# A nanobody against a rhodanese domain from Bacilli

The nanobody covers a patch of its target, a rhodanese domain-containing protein from Bacilli, that centres on the N-terminal strand and the helix after it. Nearby loops and helices complete the surface. Structures and outcomes here are all computed predictions, so experiments might show something different.

Target sequence: MTLKVISPKALDEKLQNNDPIFLLDVRAEEKYNDYHITDPNIKNQNIPKNIIFDLEENGEEGLQSLPKSSEIVITCTTGNSARKCAEILSKKDYHVTLLDGGITAWKEYIDTKPKHKDR

Starting nanobody: QVQLQESGGGLVQPGGSLRLSCAASGFTFSYYSMNWVRQAPGEGREWVSSIGGSSSFTYYADSVKGRFTIARDNVKNTLYLLMDSLKSDDTAVYYCARSEESYVGSLYGFDSWGQGTQVTVSS

Structure prediction before any mutation:
């Protein structure tokens, strides 16, 4: 299975084109509640990585909220945990795409890109 | 204009080392993933290594793992490939390429390419 990866720029372009995005954040709930990527075109889900790591023992309970037929963009702080989760979910036939550099890279991109009109 | 220019190729003995560079201009370098691809005489293009814009992710083909190191300097807008323990099989033209959406191990999504630099490992 070949892992698909997108940059923060590519994700932002999809959002600016009004493409609906399902975004899975695998950080702990407290980090998610403190800050996470938001946009009118993003449907967010937070599933901490340990739940995904335990799927081989516990099956797919806890994943009913994830679409099977559409792309899931997955992220964490820098991307390492999200990469591992993406590999597991791909084996379960989810269509996953890794956000390169995670939340950290996203924040840097948003802070440095040219300003745009509100979407 | 997006411009990518490789340099640092040359003739080297087996077991030797080289450092390739790729100078980038015409775009915000740190927003893009960068990739090395090689093409041996009479062969198709082979993906070698990739690095994300923040340098947090590096990826290597199995044939070069442990011998090659990809790096980037986002201040100098330069991509590097440090090649150690070179073998005759590494003889190829090496290209750098830019991407923002791609698949690891694939050339799909590479939207700009350099002209290439020749690496020759002769026994």
């Amino acid at each position: 299975m070949t892992l698909k990866v997108i940059s923060p720029k590519a994700l932002d372009e999809k959002l600016q084109n009004n493409d609906p995005i399902f975004l899975l954040d695998v950080r702990a709930e407290e980090k998610y509640n403190d800050y996470h990527i938001t946009d009118p075109n993003i449907k967010n889900q937070n599933i901490p990585k340990n739940i995904i790591f335990d799927l081989e023992e516990n099956g797919e309970e806890g994943l009913q909220s994830l679409p099977k037929s559409s792309e899931i963009v997955i992220t964490c702080t820098t991307g390492n945990s999200a990469r591992k989760c993406a590999e597991i979910l791909s084996k379960k036939d989810y269509h996953v795409t890794l956000l390169d550099g995670g939340i950290t890279a996203w924040k840097e991109y948003i802070d440095t890109k040219p300003k745009h009109k509100d979407r | 204009q997006v411009q990518l220019q490789e340099s640092g190729g040359g003739l080297v003995q087996p077991g030797g080392s080289l450092r390739l560079s790729c100078a980038a201009s015409g775009f915000t370098f740190s927003y893009y993933s960068m990739n090395w691809v090689r093409q041996a005489p009479g062969e198709g293009r082979e993906w070698v290594s990739s690095i994300g814009g923040s340098s947090s992710f590096t990826y290597y083909a199995d044939s070069v793992k442990g011998r090659f190191t990809i790096a980037r300097d986002n201040v100098k807008n330069t991509l590097y490939l440090l090649m150690d323990s070179l073998k005759s099989d590494d003889t190829a033209v090496y290209y750098c390429a830019r991407s923002e959406e791609s698949y690891v191990g694939s050339l799909y999504g590479f939207d700009s390419w350099g002209q290439g630099t020749q690496v020759t490992v002769s026994s």

Numbering runs sequentially along each chain and follows no antibody scheme. The binder's CDR3 lies along the target's N-terminal stretch, making backbone hydrogen bonds to Leu3, Val5 and Ser7. CDR1 meets target Lys9 and Tyr109, while CDR2 covers the area around target Asp100, Leu98 and Arg83. Each design is built from, and compared with, the best so far, which we call the working design.

## The tyrosines of CDR1 and CDR2

With Y31L introduced, the binder's predicted affinity falls sharply. In CDR1, Tyr31 rests against target Lys9 and Tyr109 and hydrogen-bonds to Thr112 and the backbone there and at Lys113. The leucine variant cannot be placed reliably on the target, perhaps because a shorter, branched side chain is a poor substitute for a flat ring. Tyr31 stays.

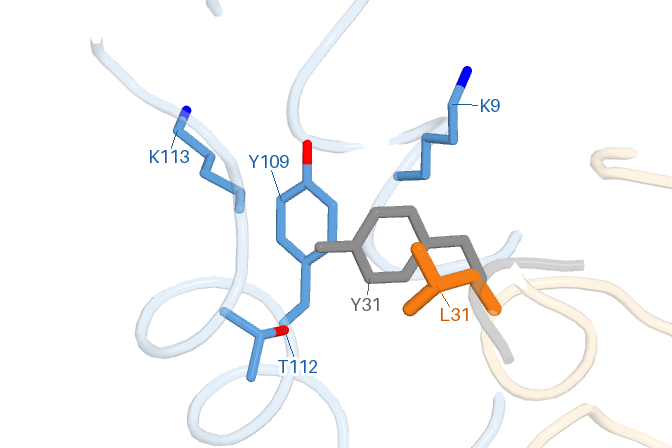
Y31L beside target Lys9, Tyr109, Thr112 and Lys113, with the old side chain gray, the new one orange and target residues blue. Dashes in these pictures mark polar contacts in a single prediction; the discussion ignores those that don't recur across predictions.

If Y59H is introduced, binding is expected to weaken. Tyr59 in CDR2 leans on target Arg83, and histidine would offer that long side chain less surface. This is only an inference, since the variant's binding position is uncertain. The substitution is dropped.

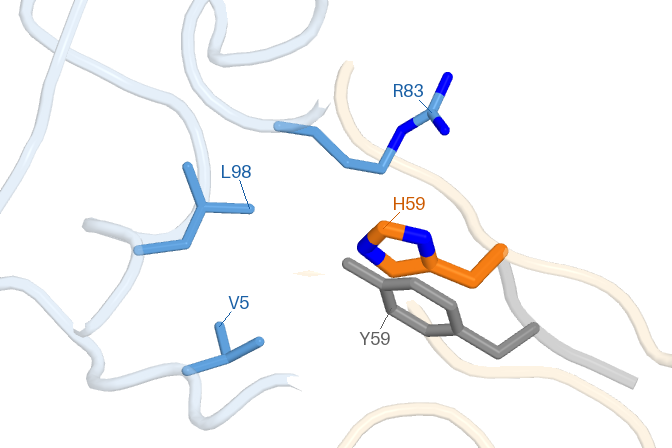
Y59H with target Val5, Arg83 and Leu98.

The computed verdict on Y32R is much weaker binding. Binder Tyr32 lies against target Lys9 and hydrogen-bonds to it, whereas the arginine design finds no dependable fit. Putting a positive charge beside a lysine is a plausible cause, as is losing the ring. We keep the tyrosine.

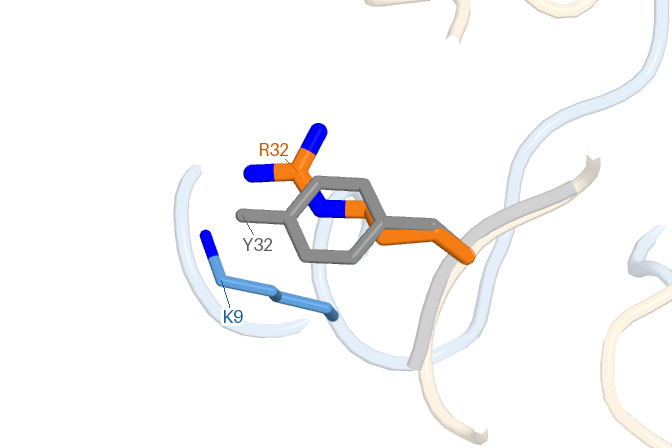
Y32R, laid onto the earlier design's pose, beside target Lys9.

## The N-terminal strand and its flanks

With S102F, the predicted affinity rises greatly. This CDR3 residue keeps its backbone hydrogen bond to target Val5, and the new ring now also covers the valine. Burying that hydrophobic surface probably explains the gain, which comes even though binder Glu101 loses its packing against target Lys4 and its salt bridge to Lys14. This becomes the working design.

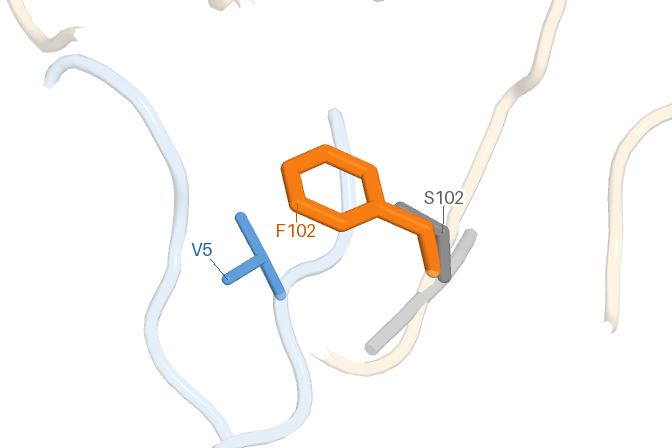
S102F next to target Val5.

Y31F leaves the binder about as sticky as before in the model. Phenylalanine cannot make the hydroxyl's hydrogen bonds, but it still sits against target Lys9 and Tyr109, and also against Lys113. Taken with the leucine result, this suggests that the ring matters more than the hydroxyl. The working design retains Tyr31.

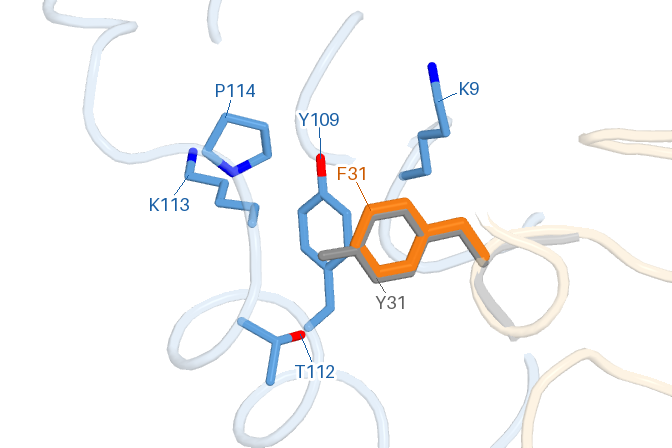
Y31F among target Lys9, Tyr109, Thr112, Lys113 and Pro114.

Once G52F is introduced, the modelled affinity drops steeply. Gly52 in CDR2 only grazes target Asp100, and with phenylalanine there the complex has no trustworthy arrangement. The loop, as it stands, may be unable to accommodate a ring, and glycine remains.

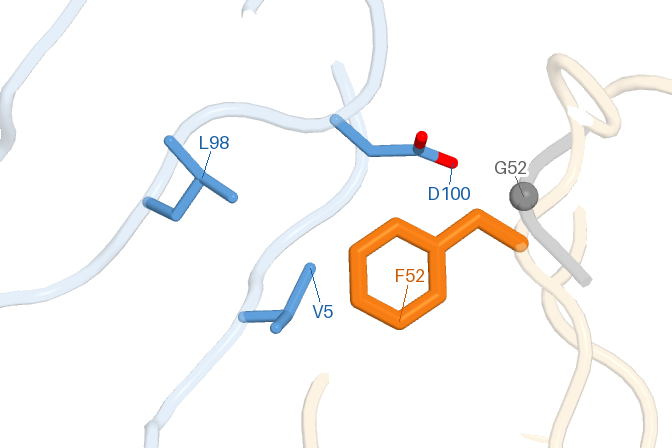
G52F with target Val5, Leu98 and Asp100.

If the binder takes Y103F, binding is predicted to stay about the same. Either ring at this CDR3 position lies against target Thr2 and Lys4, so the hydroxyl seems dispensable. Binder Ser56 picks up a hydrogen bond to the backbone of target Gly101, without evident benefit, and the substitution is not carried forward.

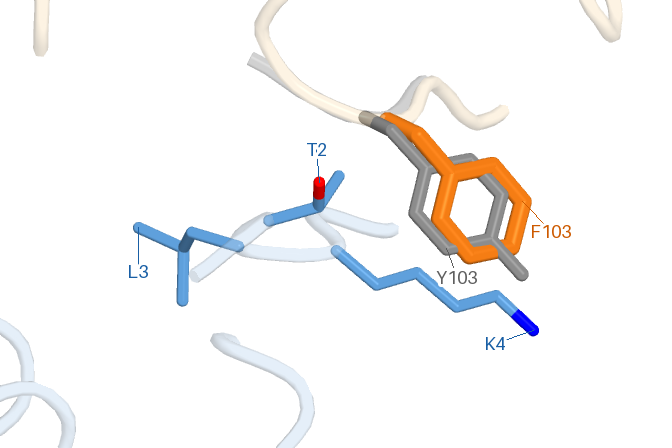
Y103F alongside target Thr2, Leu3 and Lys4.

For Y32T, the prediction is a large loss of binding. In the working design Tyr32 still leans on target Lys9, but the short threonine makes no lasting contact with the target. Binder Glu100 also loses a backbone hydrogen bond to target Ser7, and the return of the salt bridge from binder Glu101 to target Lys14 evidently does not compensate. Tyr32 stays.

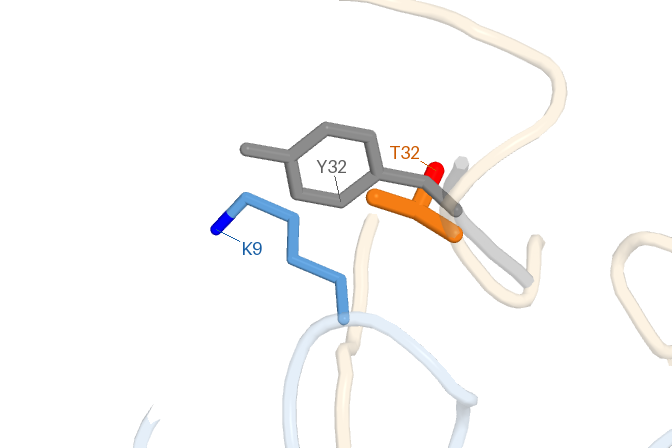
Y32T beside target Lys9.

With S33Y, the computed affinity falls a long way. Ser33 in CDR1, hydrogen-bonded to target Asp100 at the start, now just brushes it. The tyrosine design has no well-defined placement, possibly because so large a side chain crowds the interface, and it is set aside.

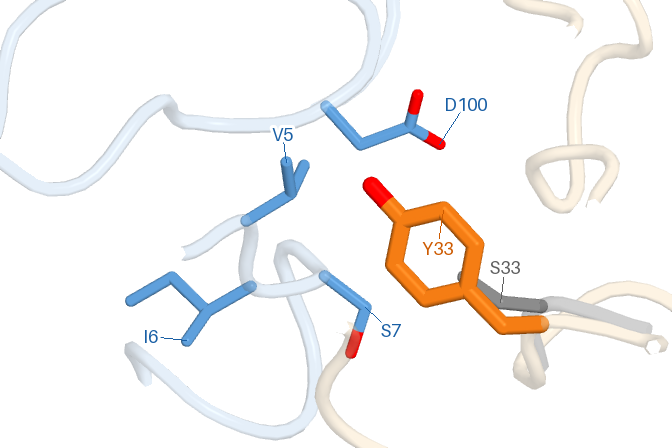
S33Y with target Val5, Ile6, Ser7 and Asp100.

Y103Q renders the binder stickier in the prediction. Glutamine touches target Thr2 and Lys4 as tyrosine does, while binder Glu101 loses its salt bridge to Lys4. The contacts do not explain the gain, although a flexible polar side chain may suit these polar neighbours better than either ring. Gln103 joins Phe102 in the working design.

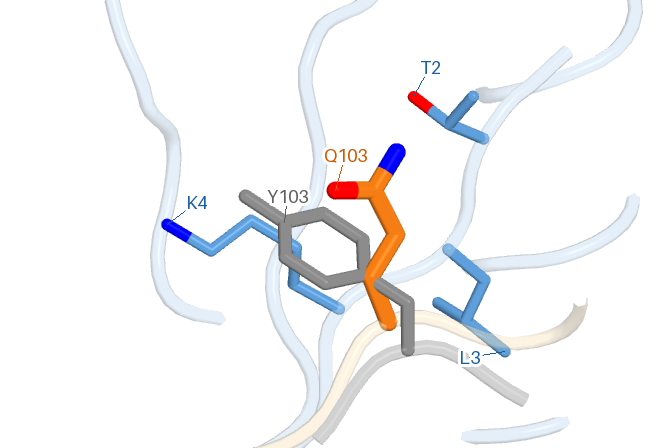
Y103Q alongside target Thr2, Leu3 and Lys4.

## Between target Asp100 and the strand

With G52F introduced into this new background, predicted affinity again falls sharply. Where binder Gly52 skims target Asp100, the ring now contacts both Val5 and Asp100. These contacts alone do not account for the loss, though fitting the ring may strain CDR2. The working design is unchanged.

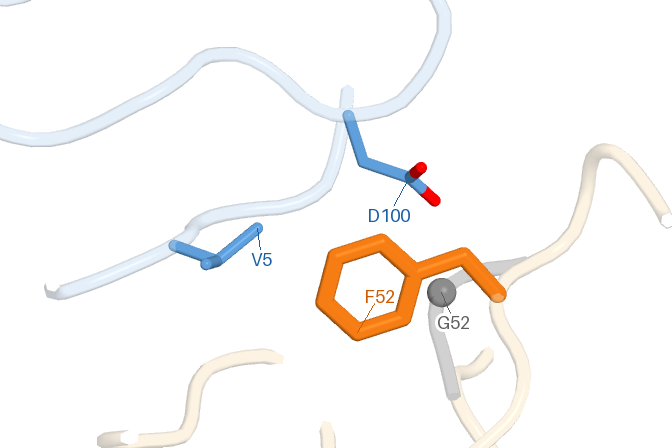
G52F with target Val5 and Asp100.

If S54H+S56G is introduced, binding is expected to improve. In CDR2, Ser54 scarcely reaches target Asp100 and Ala105, whereas His54 settles against Pro8 and Ala105 and hydrogen-bonds to Asp100 through its backbone. The backbone of binder Ser55 gains a bond to the same aspartate. Binder position 56 makes no persistent contact before or after, but glycine may let the loop turn its backbone toward the carboxylate. The two effects cannot be separated, and both substitutions are carried forward.

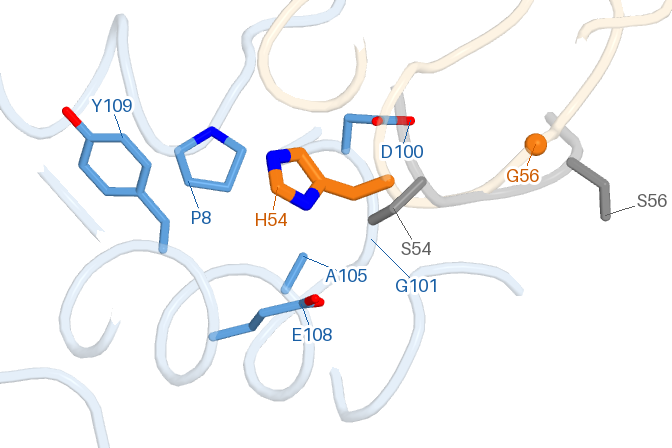
S54H+S56G with target Pro8, Asp100, Gly101, Ala105, Glu108 and Tyr109.

The modelled verdict on Y108F is essentially unchanged binding. Tyr108 in CDR3 makes only glancing contact with target Lys4. Phenylalanine sits more fully against it, and binder Tyr59 gains contact with target Val5, but these additions appear to count for little. We keep Tyr108.

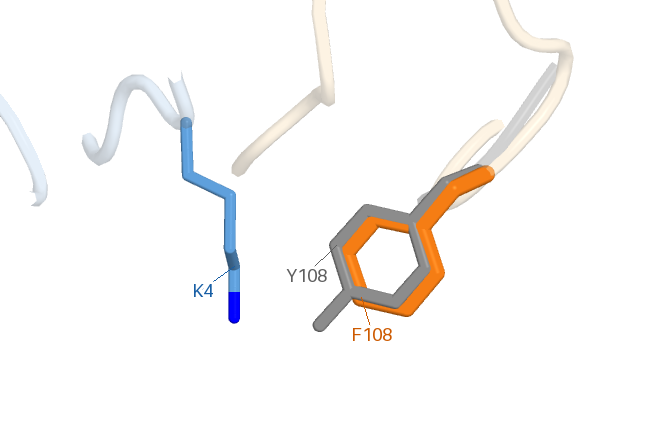
Y108F beside target Lys4.

With G52F made in the current working design, the predicted affinity rises. In place of glycine's faint contact with target Asp100, the ring lies against Leu3, Val5 and Asp100. Binder Tyr32 regains its hydrogen bond to target Lys9, binder Tyr59 reaches target Leu3, and binder Glu100 shifts its packing from target Lys9 to Ala10.

Only S54H+S56G distinguishes this background from the previous one in which G52F fares so badly. That pair probably reshapes or loosens CDR2 enough for the ring to use the hydrophobic surface of target Leu3 and Val5. Phe52 is adopted.

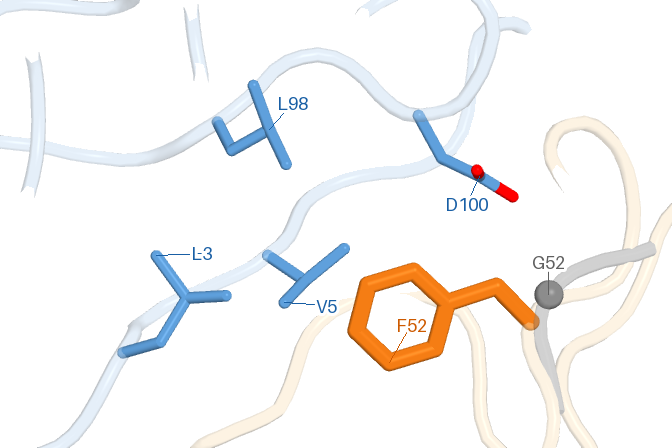
G52F with target Leu3, Val5, Leu98 and Asp100.

## From target Val5 into the adjoining helix

F102I makes the binder much less sticky in the model. Isoleucine keeps both the backbone hydrogen bond and the side-chain contact with target Val5, so the visible differences lie elsewhere. Binder Tyr32 loses its hydrogen bond to target Lys9, and binder Phe52 and Glu100 part from target Leu3 and Ala10, respectively, while binder Tyr59 meets target Arg83. A β-branched side chain may seat the nanobody differently from a flat ring. Phe102 stays.

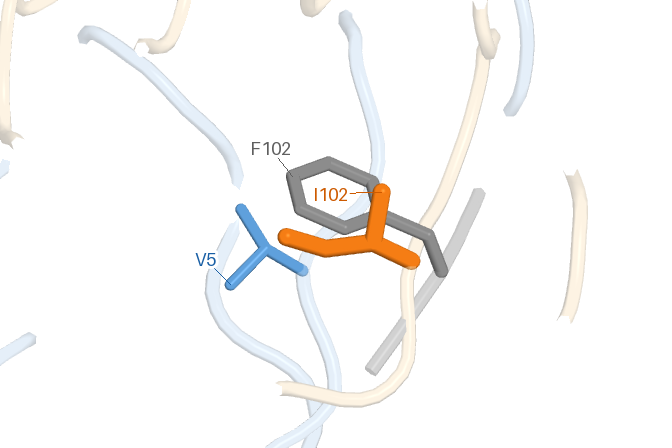
F102I next to target Val5.

With S33N+E100I introduced, computed affinity falls heavily. Binder Asn33, like serine, hardly touches target Asp100. In CDR3, Ile100 preserves the backbone bonds to target Ser7 and rests against Lys9 and Ala10. It removes a like-charge approach to target Glu13, but also the salt bridge to Lys9. Hydrogen bonds from binder Tyr32 to target Lys9 and from binder Gly53 to target Asp100 disappear, as does the contact of binder Phe52 with target Leu3. Lost charge pairing or crowding at position 33 could be responsible, and neither substitution is kept.

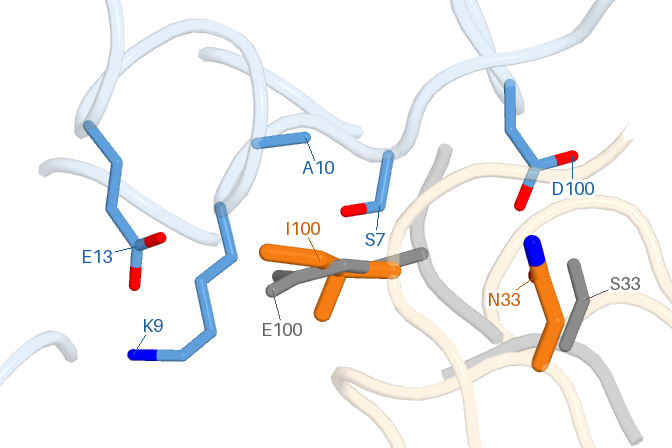
S33N+E100I with target Ser7, Lys9, Ala10, Glu13 and Asp100.

## The interface as a whole

The best design of the series carries G52F+S54H+S56G+S102F+Y103Q. It is predicted to bind far better than the start, and its interface is modelled with confidence.

Final nanobody: QVQLQESGGGLVQPGGSLRLSCAASGFTFSYYSMNWVRQAPGEGREWVSSIFGHSGFTYYADSVKGRFTIARDNVKNTLYLLMDSLKSDDTAVYYCARSEEFQVGSLYGFDSWGQGTQVTVSS

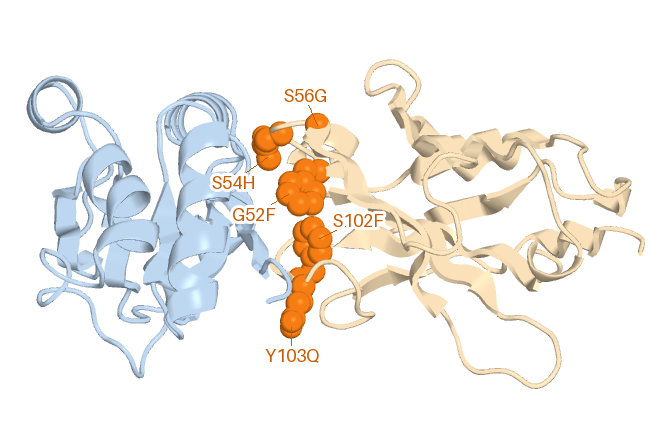
The whole final complex, with the target pale blue, the binder pale orange and the side chains that differ from the start as orange spheres.

The predictions favor a binder whose CDR3 backbone, at positions 100, 102 and 104, pairs with target Ser7, Val5 and Leu3. On that stretch of the binder, phenylalanine is much preferred to serine or isoleucine at 102, and glutamine to either aromatic residue tried at 103. Around target Lys9, they favor an aromatic ring at binder position 31 and tyrosine at 32. Binder Glu100 supplies a complementary charge there, though its contribution is never isolated.

In CDR2, the favored loop offers backbone hydrogen bonds to target Asp100, carries His54 together with Gly56, and keeps tyrosine over histidine at 59. Binder Phe57, never varied, covers target Gly79, Asn80, Arg83 and Leu98. Phenylalanine at binder position 52 adds hydrophobic contact with target Leu3 and Val5, but is predicted to help only alongside S54H+S56G. The binder changes to avoid are that ring without its accompanying pair, leucine at 31, arginine or threonine at 32, a bulky tyrosine at 33, and the combination S33N+E100I.